Reshaping a minibinder against a hydrogenase maturation protease

A tryptophan, its broad indole ring carried on a loop, is the landmark of this site on a hydrogenase maturation protease from Chloroflexota. Around it lie leucines, a valine and two positive side chains, a lysine and an arginine. Every structure here is a computed model, and every verdict on binding is a prediction drawn from scoring that model, with nothing measured.

Target sequence: MTPPLLVCGLGQRLRGDDAVGLEAVARWVQAHPHLANHPQVRVLILESPGLTLLGPLGEARAALLVDAVRSGAPPGTLHHLTPEQAQAFAAGHASAHGWGLAETLLLAQKVGHPLPEEIHILGIEIQRLDPGETLLSPSVAKALPQVDAAITQWLSARLPPPTSPARQHGVYRKSQRNRK

Starting binder, 94 residues: MRRREYIVLEVAFYDENGKLYAVMEVNIDEDEDFDLETQVRKILRAAERELGRPLTKLDAKVEDDIIELEVRDDDGNRYTAYAFPDVVFREEEE

Modelled complex:
Amino acid sequence: MTPPLLVCGLGQRLRGDDAVGLEAVARWVQAHPHLANHPQVRVLILESPGLTLLGPLGEARAALLVDAVRSGAPPGTLHHLTPEQAQAFAAGHASAHGWGLAETLLLAQKVGHPLPEEIHILGIEIQRLDPGETLLSPSVAKALPQVDAAITQWLSARLPPPTSPARQHGVYRKSQRNRK
Amino acid sequence: MRRREYIVLEVAFYDENGKLYAVMEVNIDEDEDFDLETQVRKILRAAERELGRPLTKLDAKVEDDIIELEVRDDDGNRYTAYAFPDVVFREEEE
Repeated sequence: MTPPLLVCGLGQRLRGDDAVGLEAVARWVQAHPHLANHPQVRVLILESPGLTLLGPLGEARAALLVDAVRSGAPPGTLHHLTPEQAQAFAAGHASAHGWGLAETLLLAQKVGHPLPEEIHILGIEIQRLDPGETLLSPSVAKALPQVDAAITQWLSARLPPPTSPARQHGVYRKSQRNRK
Repeated sequence: MRRREYIVLEVAFYDENGKLYAVMEVNIDEDEDFDLETQVRKILRAAERELGRPLTKLDAKVEDDIIELEVRDDDGNRYTAYAFPDVVFREEEE
């Protein structure tokens, strides 16, 4: 069995914009059920997973991790980060998550835990982290369509292309087979 | 619904072959000392519960803000726990 492509939304639902990774992936699943249910794709939405991300990462061939970031860029900005770049982000800015995604990946490397061949982090710049707030800020919510497109593009680039006009070949070939 | 911050130890527990055996969260009570000895003791107890066997501490150290705890079971098999403190947010019933 081929290891899957992992798409994982990360965050915290009761802390304002810290839910954006969770919400983005949840909305993407509803908009693209054929991709979300693709046999080579595994989708996870993990609220404050801590080290539980280690298991799914060890089973994947590539991973797209969707999470909130704070870097001083305008809210709603999309960042395409490697694990190394994400660690630099964490080092430069205090994270409300404490030991978050960057630290989990660093631990995995330190102990030799299996990791996928590539890990892409899609960081969504946030505006606010108000405790108890459940709604995304307007500027962050406006970014969700671009996040949806980025997830779709990431998967499409790594999945096999659709069979070229196999429908025409299938119909032609199947009709001749059935005439026996 | 009320959200609270909790301080936990996030623990990755590996078996003697280097395979991930379990991931654990270990709570640190508000009134407990948050020192290495207390953290190591709580990690050891959690690992014993997870494995279902008594464990003996072989070594404990902190490297890069990660607690590394080596232990041995009563058959001589070795295990390693890697742990760090974390803040988690949880809903409570009112």

The binder meets the target mainly through its strands. Its first and second strands touch target Leu51, while its fifth runs past target Val111, Leu107, Trp99, Arg15 and Leu14. Each mutant is made from the best design so far and compared with it, and all swaps are in the binder.

1. R3K+D64S+E68D+Y82Q is far inferior by the score, and no reliable bound arrangement emerges. In the starting binder, Asp64 forms a salt bridge from a loop to target Lys110, and Tyr82 covers target Leu107 and Val111. Serine gives up the charge and glutamine the ring, so either could be costly. Lysine keeps position 3 positive near target Arg15, while binder Glu68 has no lasting contact to lose. The starting design stays.

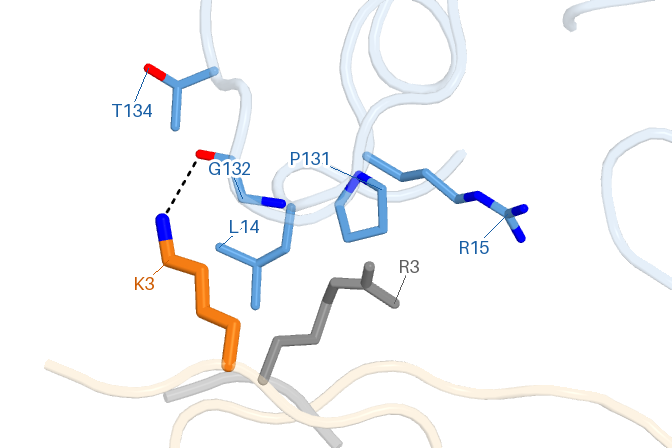
R3K near target Leu14, Arg15 and Pro131, with the old side chain in gray, the new one in orange and target residues in blue. Each close-up shows one of several predicted models, with close polar atoms joined by dashes; the text goes by what most predictions agree on, which may be fewer bonds.

2. With F13L+L36F+F84V, the modelled interface improves. Only position 84, on the fifth strand, touches the target: phenylalanine lies against Leu51, Trp99 and Leu107, and valine keeps the first two. Binder Phe89 also picks up target Gln12. A compact, β-branched residue suits a strand and may let the surfaces settle together, but the other two swaps could be acting through the binder's fold. All three are carried forward.

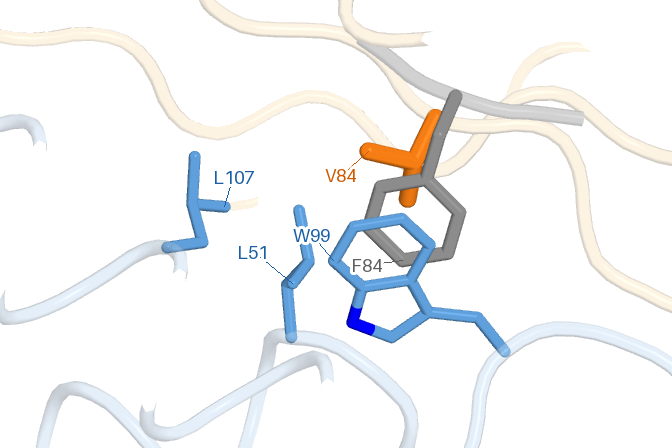
F84V among target Leu51, Trp99 and Leu107.

3. Predicted affinity falls sharply for I66Y+V84Y+F89S, which cannot be placed on the target with confidence. Binder Ile66, on the fourth strand, normally nestles against target Trp99, Leu107 and Lys110, and Val84 shares Trp99 with it. Two tyrosines may overcrowd this patch, while serine removes the ring that rests on target Gln12 and Arg15. None of the swaps is kept.

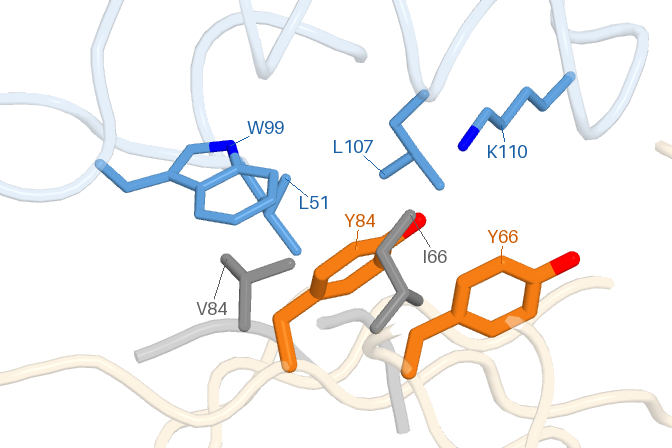
V84Y and I66Y beside target Leu51, Trp99, Leu107 and Lys110.

4. E5K+E10D+A12Y is predicted to be strongly deleterious, again leaving the binder's position uncertain. All three swaps lie on the first strand. Binder Glu10 rests on target Gly50 and Leu51, which a shorter aspartate may struggle to reach. Binder Ala12 just grazes target Leu51 and Leu54, perhaps with no room for a tyrosine, and Glu5, which brushes target His97, has its charge reversed. The mutant is dropped.

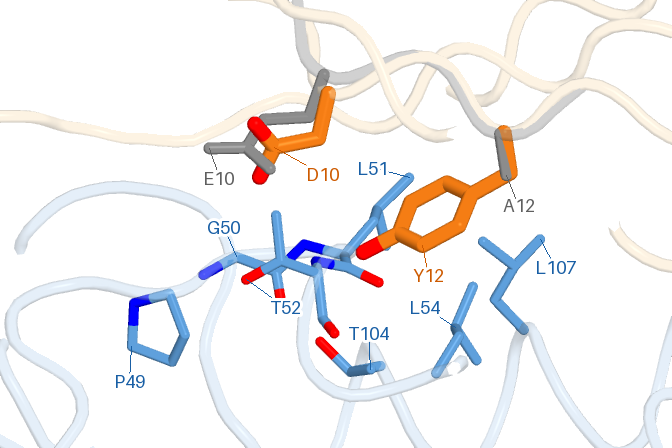
A12Y and E10D, laid onto the earlier design's pose, near target Gly50, Leu51 and Leu54.

5. D86E is predicted to be neutral. On the binder's fifth strand, Asp86 lies against target Trp99 and hydrogen-bonds to its backbone. Glutamate, one methylene longer, loses both contacts and only skims target Ser48 and Gly50. That so little changes suggests the hydrogen bond is worth little on balance, as is common when water can take a polar group's place. Aspartate stays.

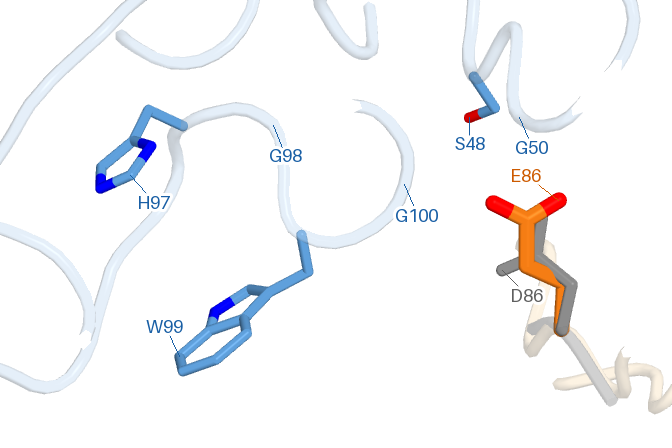
D86E near target Ser48, Gly50 and Trp99.

6. R3Y ranks better. In the best design so far, binder Arg3 leans from the first strand onto target Leu14; tyrosine lies against Gly132 in a target loop instead. Glycine has no side chain, so a flat ring can approach its backbone closely. The swap also removes a positive charge that sat near target Arg15 in the starting model. Either effect may explain the gain, which belongs to this swap alone, and Tyr3 is adopted.

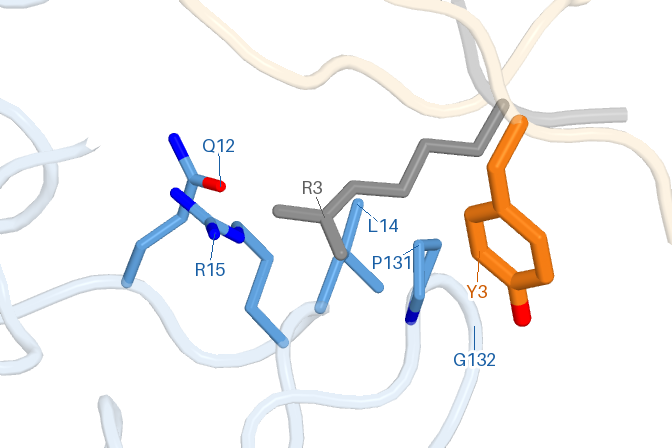
R3Y beside target Leu14, Arg15, Pro131 and Gly132.

7. The modelled interface deteriorates badly with D64G+Y82F+V84P, and no convincing complex forms. Proline is the leading suspect: it lacks the backbone NH that a strand uses to pair with its neighbor, and it replaces the valine touching target Leu51 and Trp99. Phenylalanine retains the ring that meets target Val111, and binder Asp64 by now only brushes target Lys110, though glycine could loosen its loop. All three are discarded.

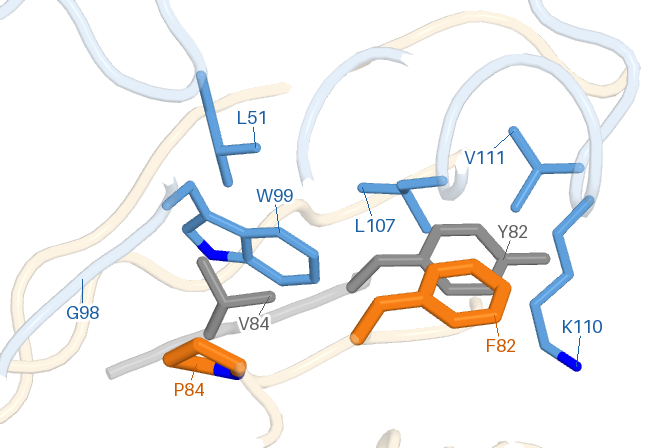
Y82F and V84P facing target Leu51, Trp99, Leu107 and Val111.

8. F89V leaves predicted affinity about level. Binder Phe89, far along the fifth strand, covers target Gln12, Leu14 and Arg15. Valine still touches Leu14 and Arg15, adds Pro131 and makes a backbone hydrogen bond to Gln12. Meanwhile binder Glu5 forms a salt bridge with target Arg15. These gains may simply offset the lost aromatic surface, and Phe89 is retained.

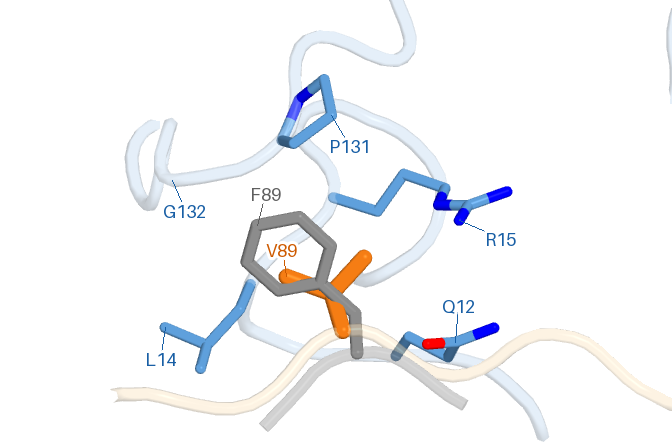
F89V among target Gln12, Leu14, Arg15 and Pro131.

9. D86N ranks about the same as the best design so far. Asparagine has aspartate's shape without its charge. It gives up the hydrogen bond to target Trp99 and makes only glancing contact with the loop stretches from Ser48 to Gly50 and His97 to Trp99, while binder Glu10 gains a hydrogen bond to the backbone of target Leu51. The charge at position 86 thus looks dispensable, but with no gain the swap is not taken.

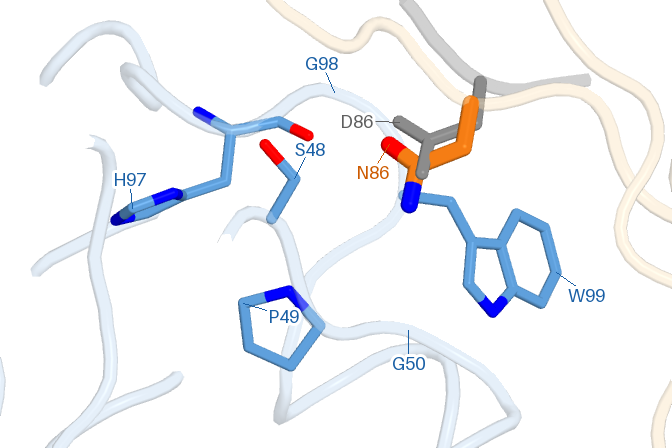
D86N near target Ser48, Gly50, His97 and Trp99.

10. E10M+E63Q+I66M+Y82F is inferior by the score. Glutamine at binder position 63, on the third strand, loses the salt bridge to target Lys110. Met66 touches only target Leu107, where isoleucine also reaches Trp99 and Lys110. Met10 keeps target Leu51 but loses Gly50, and Phe82 meets target Val111 as tyrosine does. The weakened hold around Lys110 is a plausible cause, though no swap is isolated, and none is kept.

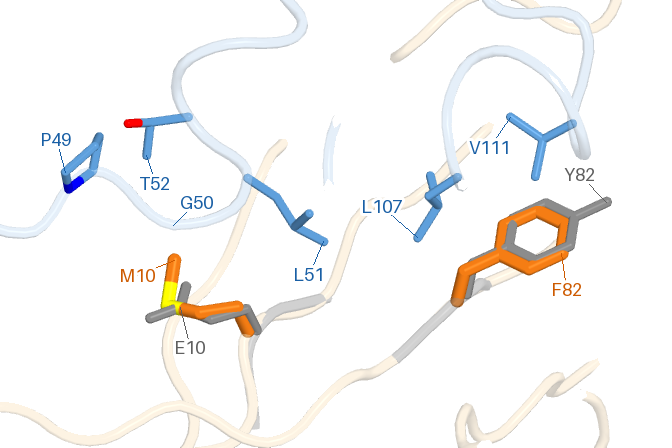
E10M and Y82F near target Gly50, Leu51, Leu107 and Val111.

11. For V11I+V84F+F89E, predicted affinity falls. Binder Glu89 and Glu5 both form salt bridges with target Arg15, but the phenylalanine's packing on target Gln12, Leu14 and Arg15 is gone, and binder Glu10 slips off target Gly50. Phe84 reaches the same target residues as valine, and position 11 still just grazes target Leu51. Exposed charge pairs may be poor payment for lost nonpolar contact, although the bulkier Phe84 could share the blame. The mutant is set aside.

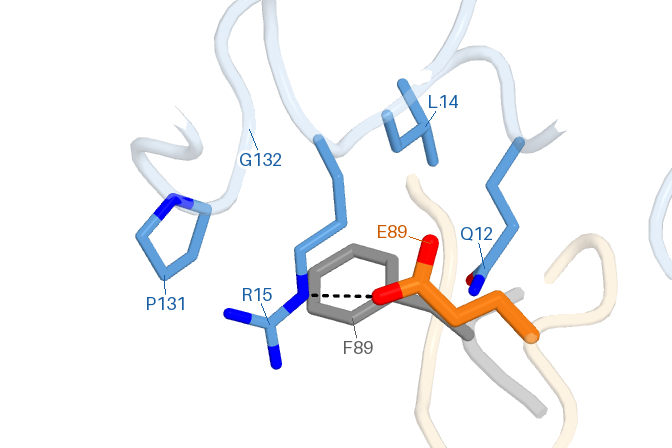
F89E beside target Gln12, Leu14 and Arg15.

12. V23S+V84F+R90V ranks far worse. Binder Val23, on the second strand, rests on target Leu51 and Thr52, while the smaller, polar serine holds only Leu51. Phe84 here keeps target Trp99 but loses Leu51, and position 90 only brushes target Leu14 before and after. Thinner nonpolar cover around Leu51 and Thr52 probably contributes to the drop. The best design so far is unchanged.

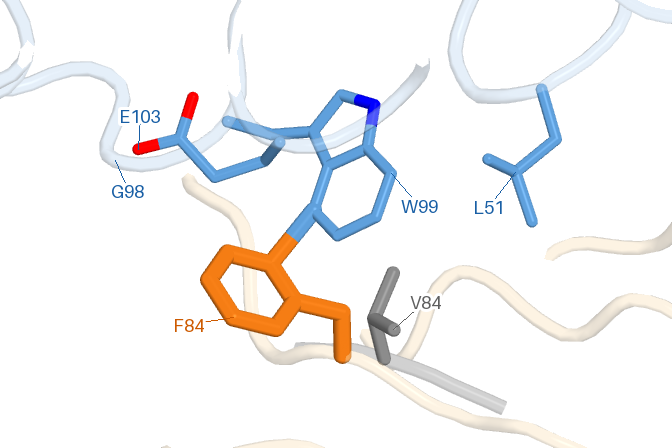
V84F near target Leu51, Gly98 and Trp99.

13. A large deterioration of the modelled interface follows E10F+V11I+Y14K+V87T. Binder Tyr14, on the first strand, lies across target Val111 and His113 and hydrogen-bonds to the histidine. Lysine preserves the His113 contacts but loses Val111. Phe10 touches target Gly50 and Leu51 as glutamate does, positions 11 and 87 remain marginal, and binder Phe89 gains a backbone hydrogen bond to target Gln12. Losing the tyrosine ring may matter, but the contacts hardly explain so large a drop. Nothing is carried forward.

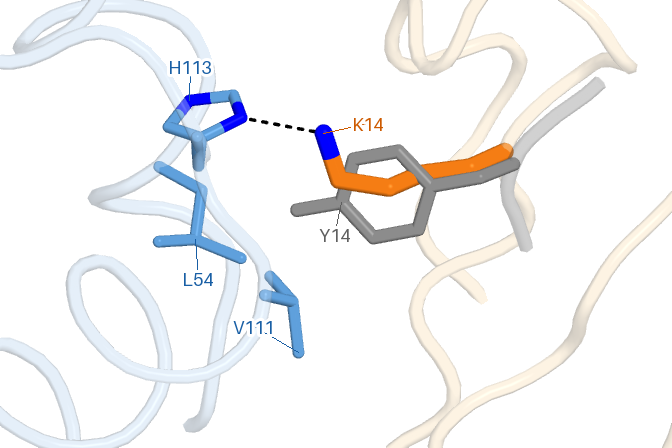
Y14K beside target Leu54, Val111 and His113.

14. V11I+T56S+F89V+E94Q is predicted to be beneficial. Binder Val89 touches target Leu14 and makes a backbone hydrogen bond to Gln12, and binder Glu5 again pairs with target Arg15, although Val84 loses target Leu51. Ile11 only grazes that leucine, and binder positions 56 and 94 make no lasting target contact. Since F89V alone is neutral, the gain seems to need one or more of its companions, for reasons the contacts do not show. All four are adopted.

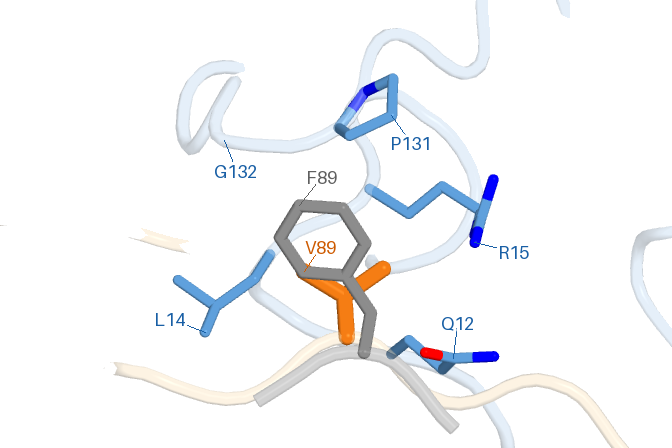
F89V near target Gln12, Leu14 and Arg15.

15. E10R+Y14H+D86S+V87H is much inferior by the score and yields no dependable bound model. Arginine reverses the charge beside target Gly50 and Leu51, and histidine shrinks the ring that spans target Val111 and His113. Serine replaces the aspartate bonded to target Trp99, and His87 adds bulk where valine lightly touches the target's Arg15 and His97 loops. Because position 86 tolerates two other swaps, suspicion falls more on the remaining three. The mutant is not kept.

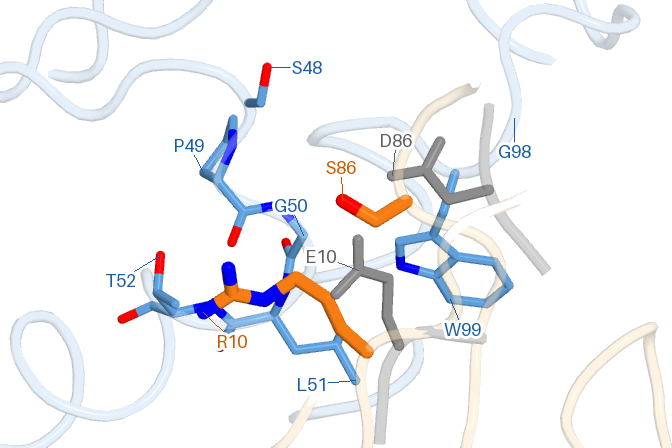
E10R and D86S, laid onto the earlier design's pose, near target Gly50, Leu51 and Trp99.

The best design overall is mutant 14, which carries R3Y+V11I+F13L+L36F+T56S+F84V+F89V+E94Q. It ranks far better than the start, and its interface is predicted with confidence.

Final binder: MRYREYIVLEIALYDENGKLYAVMEVNIDEDEDFDFETQVRKILRAAERELGRPLSKLDAKVEDDIIELEVRDDDGNRYTAYAVPDVVVREEEQ

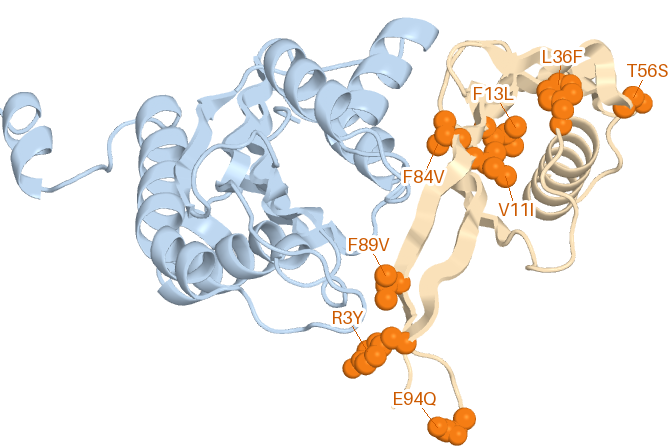
The final complex, with the target in pale blue, the binder in pale orange and side chains that differ from the start as orange spheres.

For this target, the predictions favor compact nonpolar side chains in the middle of the interface: binder Ile66 and Val84 against target Trp99, and Val23 against target Leu51 and Thr52, with Glu10 resting on target Gly50 and Leu51. Toward the edges they favor larger groups, with binder Tyr82 on target Leu107 and Val111, Tyr14 on Val111 and His113, and Leu20 on Leu54 and His113. Binder Tyr3, over target Leu14 and Gly132, is the only swap shown to help on its own.

The favored design answers the target's positive charges with acids, binder Glu63 for Lys110 and Glu5 for Arg15. Binder position 89 suits phenylalanine or valine beside target Leu14, and position 86 accepts aspartate, glutamate or asparagine.

The predictions argue against bulky rings or proline at binder position 84, tyrosine at 12 or 66, and positive charge near target Arg15. They also discourage giving up Glu10, Tyr14 or Glu63, or making positions 23, 82 and 89 small or polar. These warnings come mostly from mutants with several swaps, so they are firmer about the combinations than about any one residue.